# Swapping side chains on a nanobody against a protein adenylyltransferase

The target is a protein adenylyltransferase from Bacillales.

Target sequence: MDKYISSENDDFLLKYNLLGVTNEELLMEAEALTFSLRAAEFVRKQYKVSSFDIQSFKDLHRHFFQDIYPFAGKFRTVQLMKGNTRFCQAQYLDSYAEQIFKELAEEQEWSTLEVAAKRLAYFKTELNMLHPFREGNGRTIRSFLHEYARSRGIEWQYDQLDRTEYINAMIRAVTDLSDLELLFRQTISYTDRPI

Starting nanobody, numbered sequentially along the chain: AVQLQASGGGFVQPGGSLRLSCAASGFTSLGLIDNWFRQAPGKEREFVSEINEVPGSTYYADSVKGRFTISRDNSKNTVYLQMNSLRAEDTATYYCAKTYFNPVIGKEYYYWGQGTQVTVSS

Co-folded model of the target and the binder:
């Protein structure tokens, strides 16, 4: 299996971005701007997520990043590393994703906000662990889950999360979902009426 | 609380076999990779084998290929290492671990079990 250092991925992003940006700080700024424009289309309902399968997840990433990266909408095929630490192995991405999205498709109705919080914490953790794109994982996963919850009558106000509490909860979530479940419970509500 | 408990070590003659077990509890993610590592006296801990829960793919260090087999019983949340054709150089403390890459902190994370001693001697 190829080892891929994180700095090599950063160099790849600078070399191959569609904006022609060659400076890391400028790329971050340009990415944030172009993402905001595509996100505004999402808020104005000019783009919708409706089927919640793997292809819809890839299409959401394409929607957000099509102006920035040639890999928009495509799972990575390379192993990513940070120093001597490897990212989730690329050869397992399709199988792992298929299992996650099978569970999403078979998900039972959420009878309470407590159940919703538990299930959202689980899926947030699993999609985060999947880490399927070269870049743009967090924003794509967050927006995808926001729409998934809304399709089930749940509004998720993720802009109200404390960043430090959220990061710590995400770190613990693999072995203990309780903090992340609490954060979801504190930031979700019914949209119009209970499921 | 998460727990990993390795067992099944012991004394065996060269050419013999042992089966190690690692029972796990408290882990819920499908993205974890089950591992075996070993450490001989005076040496660094070295990778032996891994299996991921989905799709169940396996990987082995060159030194054990063809002799060791990793497997998993999902109903018991237990990982096994079948060690055949054992050699003196396989003598070590064997550790099981669950590993994953945490993209939030950018580090590979390890949960280690207690070790079990394997001694191959005539």
């Amino acid at each position: 299996m190829d080892k891929y250092i994180s700095s090599e991925n950063d160099d790849f992003l600078l070399k191959y971005n569609l904006l022609g940006v060659t400076n890391e700080e400028l790329l971050m700024e340009a990415e944030a701007l172009t993402f905001s424009l595509r996100a505004a289309e999402f808020v104005r309902k000019q783009y919708k997520v409706s089927s919640f399968d793997i292809q819809s997840f890839k299409d959401l990433h394409r929607h957000f990043f099509q102006d920035i990266y040639p890999f928009a909408g495509k799972f990575r095929t390379v192993q990513l590393m940070k120093g001597n630490t490897r990212f989730c192995q690329a050869q397992y991405l399709d199988s792992y994703a298929e299992q996650i999205f099978k569970e999403l498709a078979e998900e039972q109705e959420w009878s309470t906000l407590e159940v919703a919080a538990k299930r959202l914490a689980y899926f947030k953790t699993e999609l985060n662990m999947l880490h399927p794109f070269r870049e743009g994982n967090g924003r794509t996963i967050r927006s995808f889950l926001h729409e998934y919850a809304r399709s089930r009558g749940i509004e998720w106000q993720y802009d109200q999360l404390d960043r430090t509490e959220y990061i710590n909860a995400m770190i613990r979530a693999v072995t203990d979902l309780s903090d992340l479940e609490l954060l979801f419970r504190q930031t979700i509500s019914y949209t119009d009426r209970p499921i | 609380a998460v727990q990993l408990q390795a067992s099944g070590g012991g004394f065996v003659q060269p050419g013999g076999s042992l089966r190690l077990s690692c029972a796990a509890s408290g882990f819920t993610s499908l993205g974890l990779i089950d591992n075996w590592f070993r450490q001989a006296p005076g040496k660094e801990r070295e990778f032996v084998s891994e299996i991921n829960e989905v799709p169940g793919s396996t990987y082995y260090a060159d030194s054990v290929k063809g002799r060791f087999t990793i497997s998993r019983d999902n109903s018991k949340n237990t990982v096994y290492l079948q060690m055949n054709s054992l050699r003196a150089e396989d003598t070590a403390t064997y550790y099981c671990a669950k590993t994953y890459f945490n993209p939030v902190i950018g580090k590979e994370y390890y949960y280690w079990g207690q070790g079990t001693q394997v001694t191959v001697s005539s």

All structures and binding effects here are computed, not measured.

## p.Glu50Leu/p.Val54Tyr/p.Phe101Leu/p.Val104Ala

Could these four swaps weaken the interaction? Yes, they are predicted to, so the starting design remains the incumbent, the best so far.

Binder Leu50 cannot replace glutamate's salt bridge to target Arg86, while binder positions 101 and 104 lose bulk that lay against target Phe87 and Ile171, respectively. The variant has no reliable pose, leaving the cause uncertain.

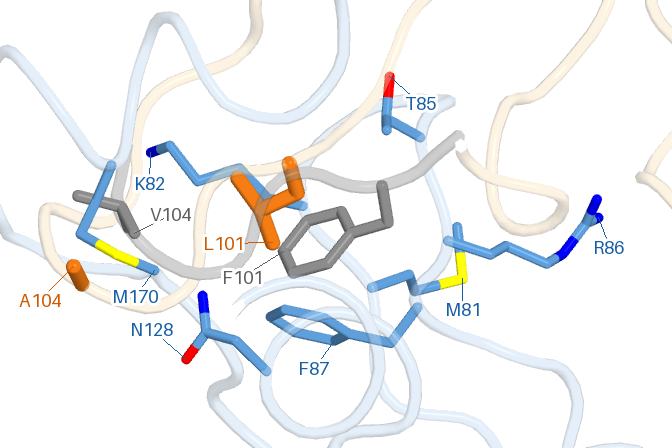
The p.Phe101Leu/p.Val104Ala swaps near target Arg86, Phe87 and Met170, with old side chains gray, new ones orange and target residues blue. The close-ups each come from a single predicted structure, whose polar contacts are dashed; only those that persist from model to model count as bonds in the text.

## p.Asn102Leu

Does the p.Asn102Leu variant bind more tightly than the incumbent? No, predicted binding is weaker.

Asn102, in the binder's CDR3 loop, only grazes target Ile171, and the leucine variant cannot be placed with confidence. So faint a contact does not explain the loss.

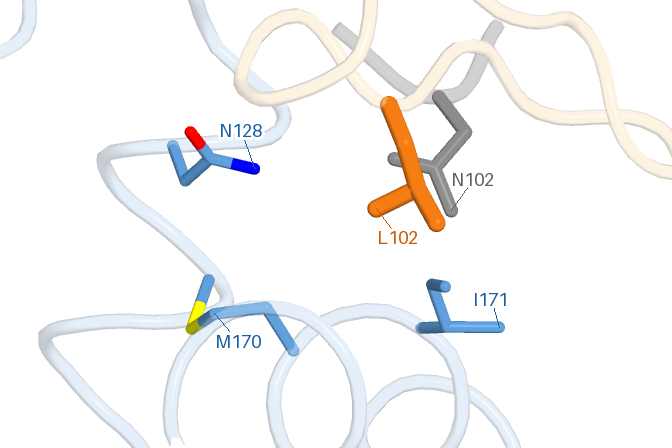
The p.Asn102Leu swap near target Asn128, Met170 and Ile171.

## p.Gly26Tyr/p.Ser29His/p.Glu50Tyr/p.Phe101Tyr

Is this design worth synthesizing for tighter binding? No, it is expected to bind worse.

In the incumbent, binder Ser29 hydrogen-bonds to target Glu126, and binder Glu50 pairs with target Arg86. Bulky rings may disrupt both polar links, though no dependable pose confirms it.

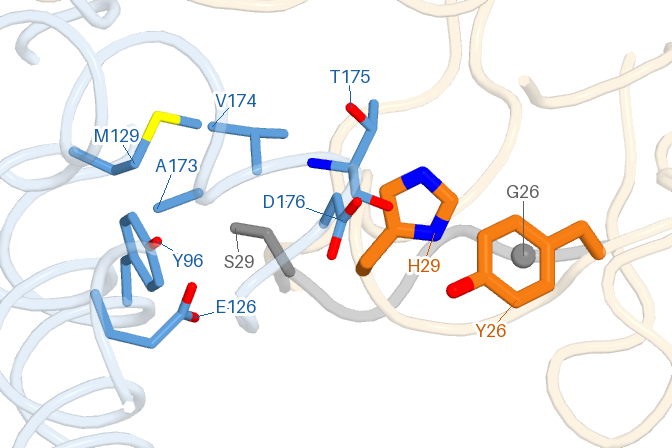
The p.Ser29His/p.Gly26Tyr swaps, overlaid on the earlier pose, near target Glu126 and Thr175.

## p.Gly31Met/p.Leu32Phe/p.Tyr100Phe/p.Val104Pro

Is this combination favourable or unfavourable for binding? Unfavourable, by prediction.

Binder Gly31 makes a backbone hydrogen bond to target Tyr96, while binder Leu32 and Tyr100 rest on target Val174. Added bulk in CDR1 or proline's constraint on CDR3 could disturb the fit, but the new arrangement is unresolved.

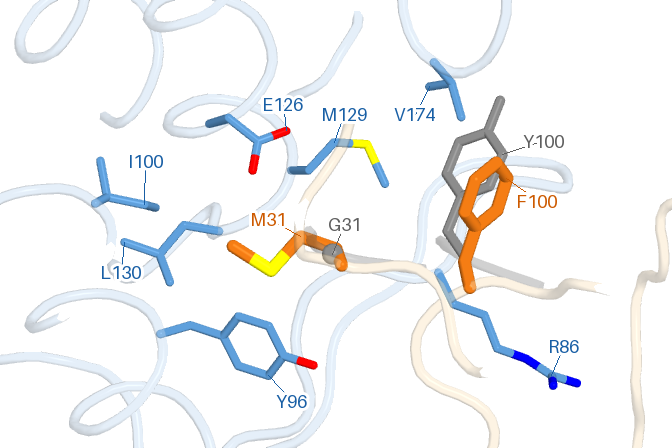
The p.Gly31Met/p.Tyr100Phe swaps near target Tyr96, Met129 and Val174.

## p.Glu50Tyr/p.Asn52Ser/p.Pro55Tyr/p.Glu108Lys

Are these swaps harmful or helpful? Harmful, the computation suggests.

Binder Glu50 and Glu108 both form salt bridges with target Arg86, and binder Asn52 and Pro55 lean on target Tyr92. Removing both acids and adding a lysine could repel the arginine, although no trustworthy pose emerges.

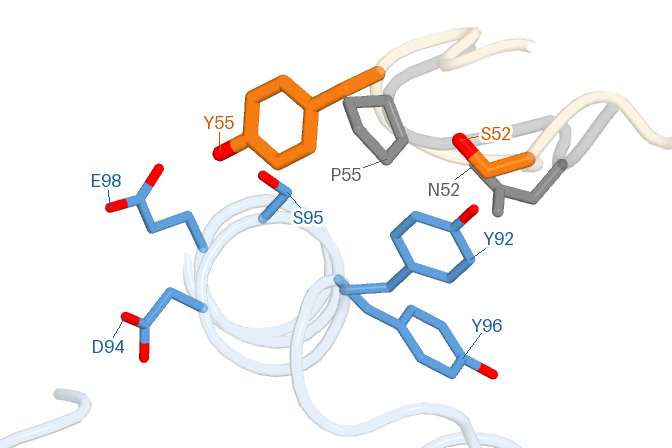
The p.Pro55Tyr/p.Asn52Ser swaps, overlaid on the earlier pose, near target Tyr92 and Ser95.

## p.Ser29Phe/p.Leu32Trp/p.Pro55Asp/p.Phe101Arg

Could this set weaken the interaction? Yes, weaker binding is predicted.

Binder Phe29 lacks the hydroxyl that bonded to target Glu126, and binder Arg101 brings positive charge where phenylalanine lay against target Arg86. Either might hurt, but the variant's placement is uncertain.

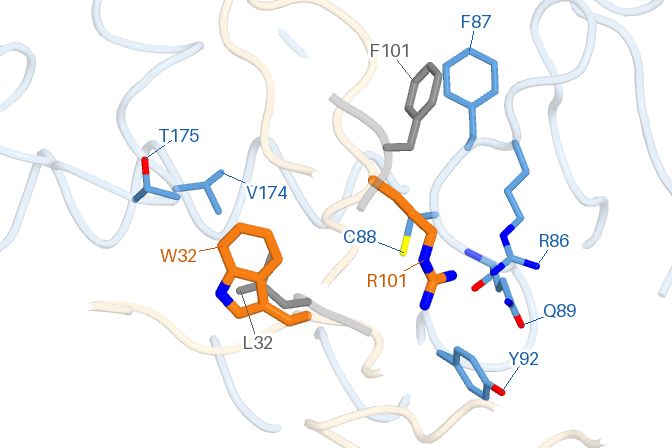
The p.Phe101Arg/p.Leu32Trp swaps, overlaid on the earlier pose, near target Arg86, Phe87 and Val174.

## p.Leu30Ile/p.Gly31Asn/p.Pro55Val/p.Asn102Leu

Does this design grip the target more tightly than the incumbent? No, its modelled binding is weaker.

Binder Leu30 sits against target Tyr96 and Gln99, where isoleucine's branching may fit differently. No clear pose results, and the set includes p.Asn102Leu, already unfavourable alone, so the other swaps are hard to judge.

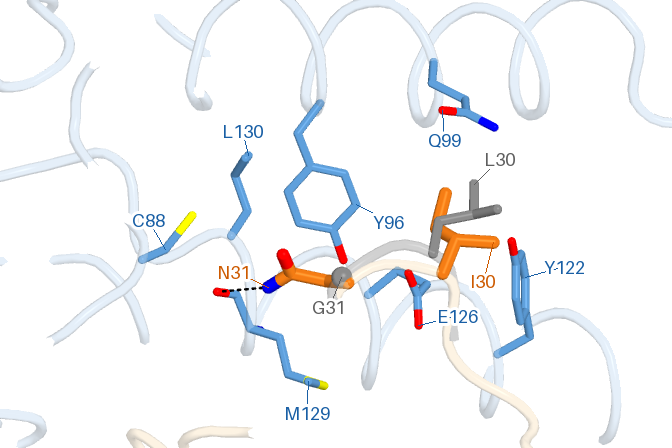
The p.Leu30Ile/p.Gly31Asn swaps near target Tyr96, Gln99 and Glu126.

## p.Gly31Phe/p.Pro55Val/p.Thr99Ser/p.Tyr100Val

Is this variant worth making if the goal is tighter binding? Likely yes: predicted binding improves, and it becomes the incumbent.

Where glycine offered only a backbone hydrogen bond, binder Phe31 nestles among target Cys88, Tyr96, Ile100, Glu126, Met129 and Leu130, a largely nonpolar pocket suited to an aromatic ring. Binder Val55 keeps contact with target Tyr92 and trades Ser95 for Tyr96. Binder Val100 retains target Val174 but leaves Met129, which binder Pro103 now touches. Binder position 99 makes no lasting contact either way. Filling the pocket plausibly helps, but this design isolates no single swap.

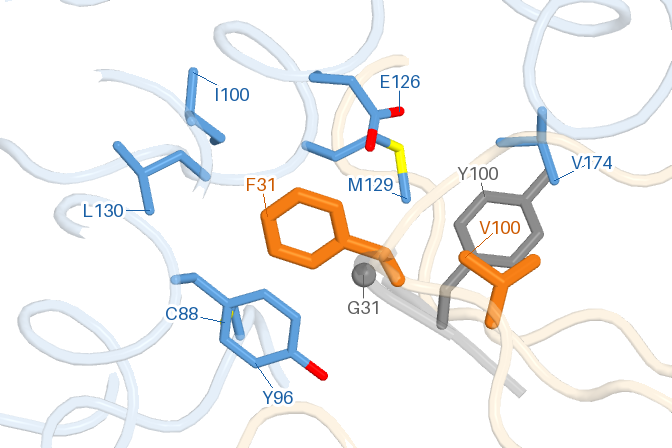
The p.Gly31Phe/p.Tyr100Val swaps near target Cys88, Tyr96, Met129, Leu130 and Val174.

## p.Asn102Leu on the new incumbent

Is p.Asn102Leu favourable or unfavourable in this setting? Strongly unfavourable, by prediction.

Binder Asn102 now hydrogen-bonds to the backbone of target Ile171. Leucine's side chain cannot do that, which may contribute to the loss, and again the variant finds no convincing pose.

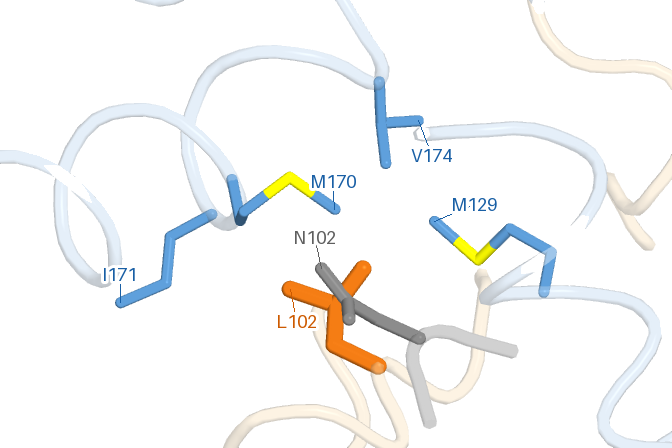
The p.Asn102Leu swap near target Ile171 and Val174.

## p.Phe27Lys/p.Phe31Arg/p.Phe101Tyr/p.Val104Asn

Do these swaps harm or help? They harm predicted binding greatly.

Binder Arg31 would bring a charge into the greasy pocket that phenylalanine fills, and binder Asn104 a polar amide against target Met170 and Ile171. Both look like mismatches, though without a reliable pose neither can be singled out.

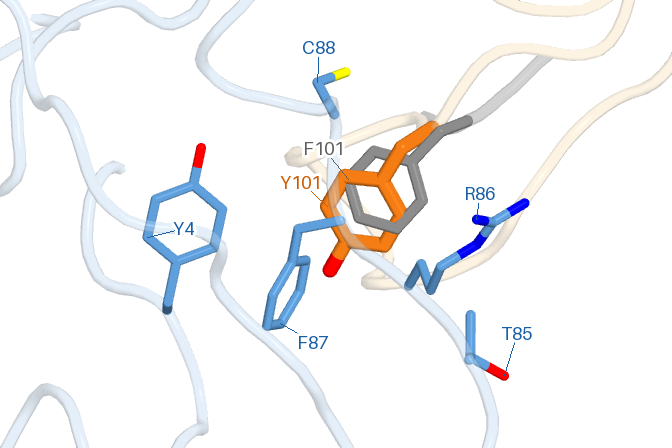
The p.Phe101Tyr swap near target Thr85, Arg86 and Phe87.

## p.Leu32Tyr

Could p.Leu32Tyr weaken the interaction? Unlikely; it is predicted to strengthen it, and the swap is kept.

Binder Leu32 rests on target Val174, whereas tyrosine only brushes Val174 and Thr175. Elsewhere, binder Asn102 gains contact with target Val174 and binder Tyr109 with target Thr175, while binder Val104 loses target Met170. The benefit may be indirect, with the ring helping to position CDR3.

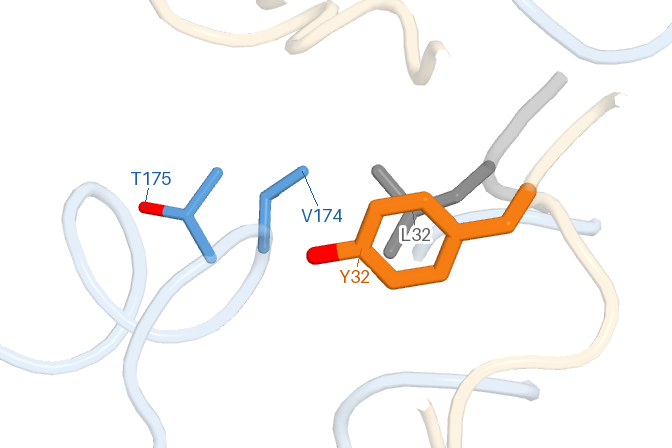
The p.Leu32Tyr swap near target Val174 and Thr175.

## p.Val104Ile

Does the p.Val104Ile variant bind more tightly than the incumbent? Yes, it is computed to, and it takes over.

Binder Val104 touches target Ile171, and isoleucine, one carbon larger, reaches target Met170 too. Covering more of this hydrophobic helix surface probably accounts for the gain.

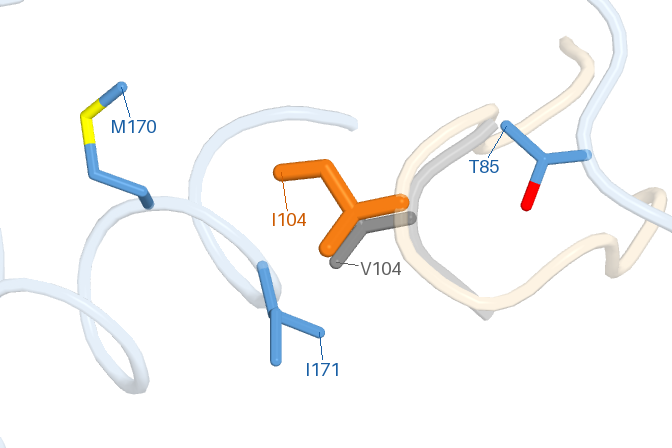
The p.Val104Ile swap near target Met170 and Ile171.

## p.Val100Phe

Is p.Val100Phe worth synthesizing for tighter binding? No, it is expected to bind far worse.

Binder Phe100 adds target Thr175 to valine's contact with Val174, and binder Tyr32 gains a hydrogen bond to that target valine's backbone. However, binder Asn102 loses its packing on target Val174, suggesting that the ring crowds a better arrangement.

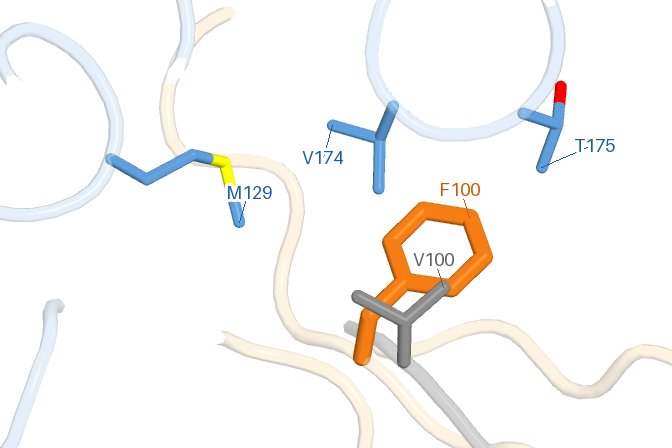
The p.Val100Phe swap near target Met129, Val174 and Thr175.

## p.Ser57Thr

Is p.Ser57Thr favourable or unfavourable? Neither; it looks neutral in the prediction, and the incumbent stays.

Serine and threonine alike only skim target Tyr92 from the binder's CDR2, so an extra methyl group probably has little to work with. Binder Phe101 gains contact with target Thr85, to no evident benefit.

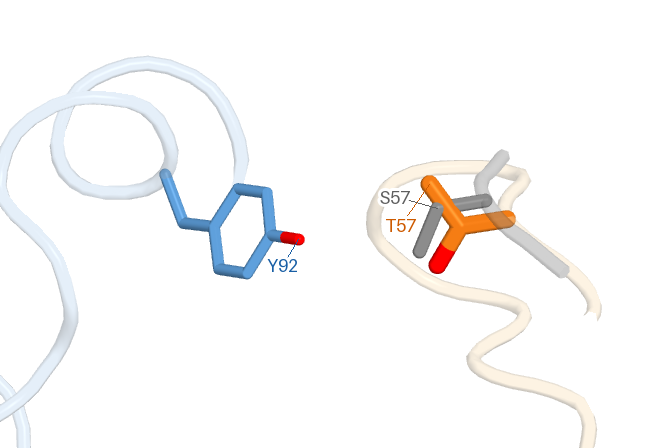
The p.Ser57Thr swap near target Tyr92.

## p.Leu30Arg/p.Tyr32Phe/p.Asn102Leu/p.Tyr109Glu

Is this combination harmful or helpful? Apparently harmful to modelled binding.

Binder Arg30 forms salt bridges with target Glu103 and Glu126 but gives up leucine's contact with target Ile100. Binder Phe32 settles onto target Val174 and Thr175. Meanwhile, binder Leu102 loses the hydrogen bond to target Ile171, binder Glu109 leaves target Thr175, and the pose shifts. The losses may outweigh the new charge pairs, but with p.Asn102Leu included, arginine's own effect is unknown.

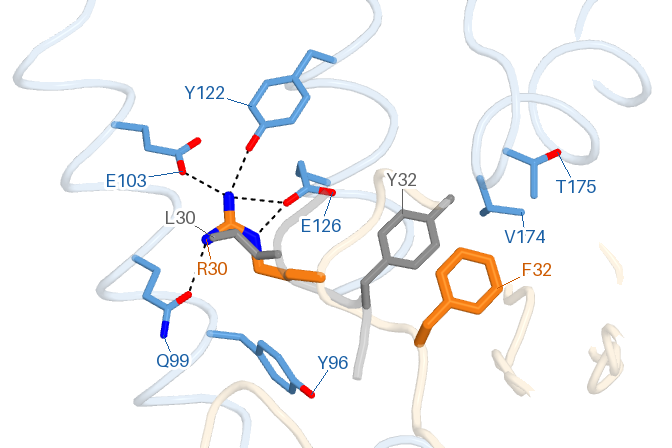
The p.Leu30Arg/p.Tyr32Phe swaps near target Glu103, Glu126, Val174 and Thr175.

## p.Val100Tyr

Could p.Val100Tyr, which restores the starting residue, weaken the interaction? Yes, a large loss is predicted.

Tyrosine reaches target Met129 and Thr175 as well as Val174, yet binder Asn102 loses target Val174 and binder Tyr109 loses target Thr175. As with phenylalanine, a large ring here seems to gain contacts at its neighbours' expense.

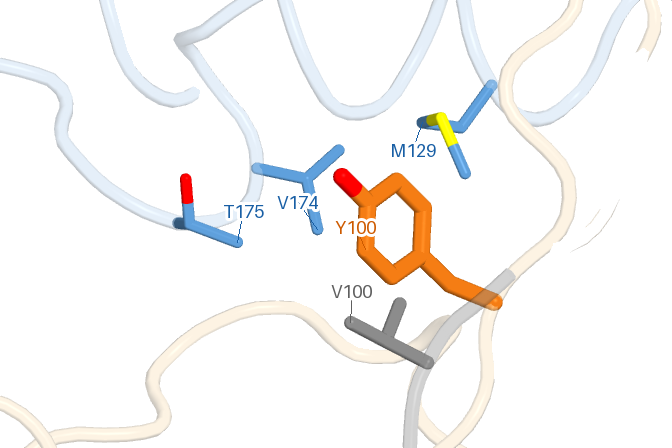
The p.Val100Tyr swap near target Met129, Val174 and Thr175.

## p.Val54Phe

Does the p.Val54Phe variant hold the target more tightly than the incumbent? No, computed binding is far weaker.

Binder Phe54 keeps valine's contacts with target Ser95 and Tyr96 and adds Gln99, with further gains elsewhere. The contacts do not explain this result.

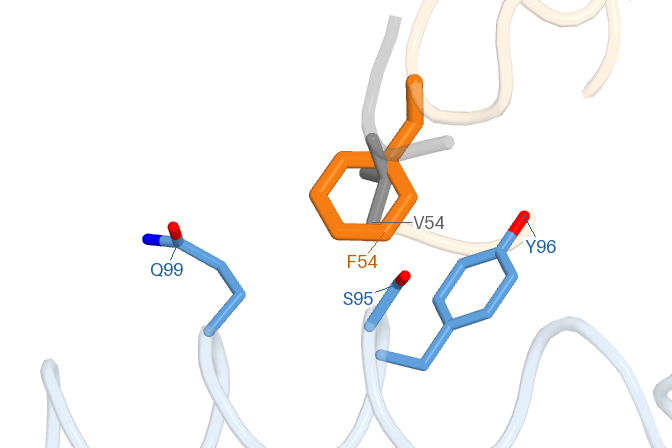
The p.Val54Phe swap near target Ser95, Tyr96 and Gln99.

## p.Gly106His

Is p.Gly106His worth making for tighter binding? No, it is predicted to bind worse.

Binder Gly106 lightly touches target Asn84 and Thr85, while histidine makes no steady contact, although binder Phe101 gains target Thr85. CDR3 may need glycine's backbone flexibility here.

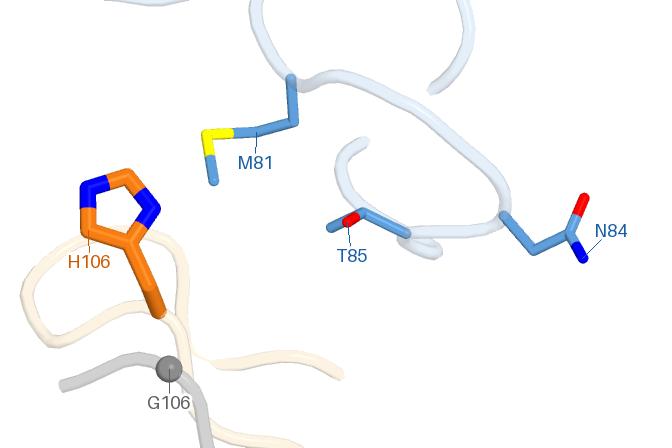
The p.Gly106His swap near target Met81, Asn84 and Thr85.

## The final design and what the target wants

The best design carries p.Gly31Phe/p.Leu32Tyr/p.Pro55Val/p.Thr99Ser/p.Tyr100Val/p.Val104Ile. It is predicted to bind far better than the start, with moderate confidence in the modelled interface.

Final sequence: AVQLQASGGGFVQPGGSLRLSCAASGFTSLFYIDNWFRQAPGKEREFVSEINEVVGSTYYADSVKGRFTISRDNSKNTVYLQMNSLRAEDTATYYCAKSVFNPIIGKEYYYWGQGTQVTVSS

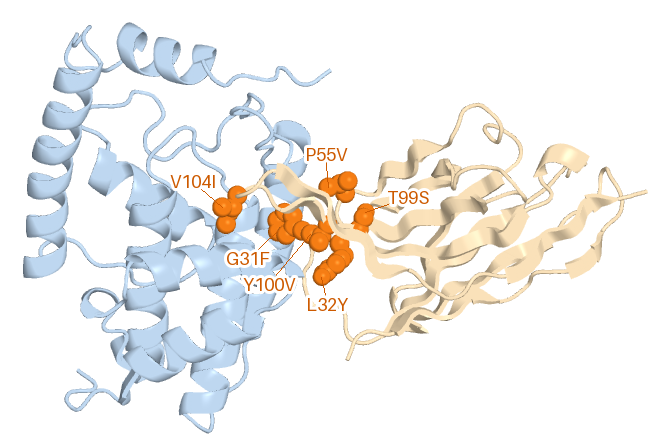
The final complex, with the target pale blue, the binder pale orange and side chains that differ from the start as orange spheres.

The predictions favor hydrophobic packing on the target's helices, supported by hydrogen bonds. In CDR1, binder Leu30 and aromatic Phe31 cover the patch around target Tyr96, Ile100, Met129 and Leu130, while binder Ser29 bonds to target Glu126. Tyrosine outperforms leucine at binder position 32, perhaps indirectly. In CDR2, compact Val54 and Val55 and hydrogen-bonding Asn52 gather around target Tyr96.

In CDR3, the predictions favor a small Val100 against target Val174, a polar Asn102 bonded to the backbone of target Ile171, and aliphatic Ile104 and Ile105 over the target's Met170 and Ile171 patch. Binder Phe101 and Pro103 meet the target loop from Thr85 to Phe87, and binder Tyr109 rests on target Thr175.

They disfavor aromatic rings at binder positions 54 and 100, leucine at 102 and histidine at 106. Extra contacts alone do not ensure better predicted binding, so check what each swap costs its neighbours.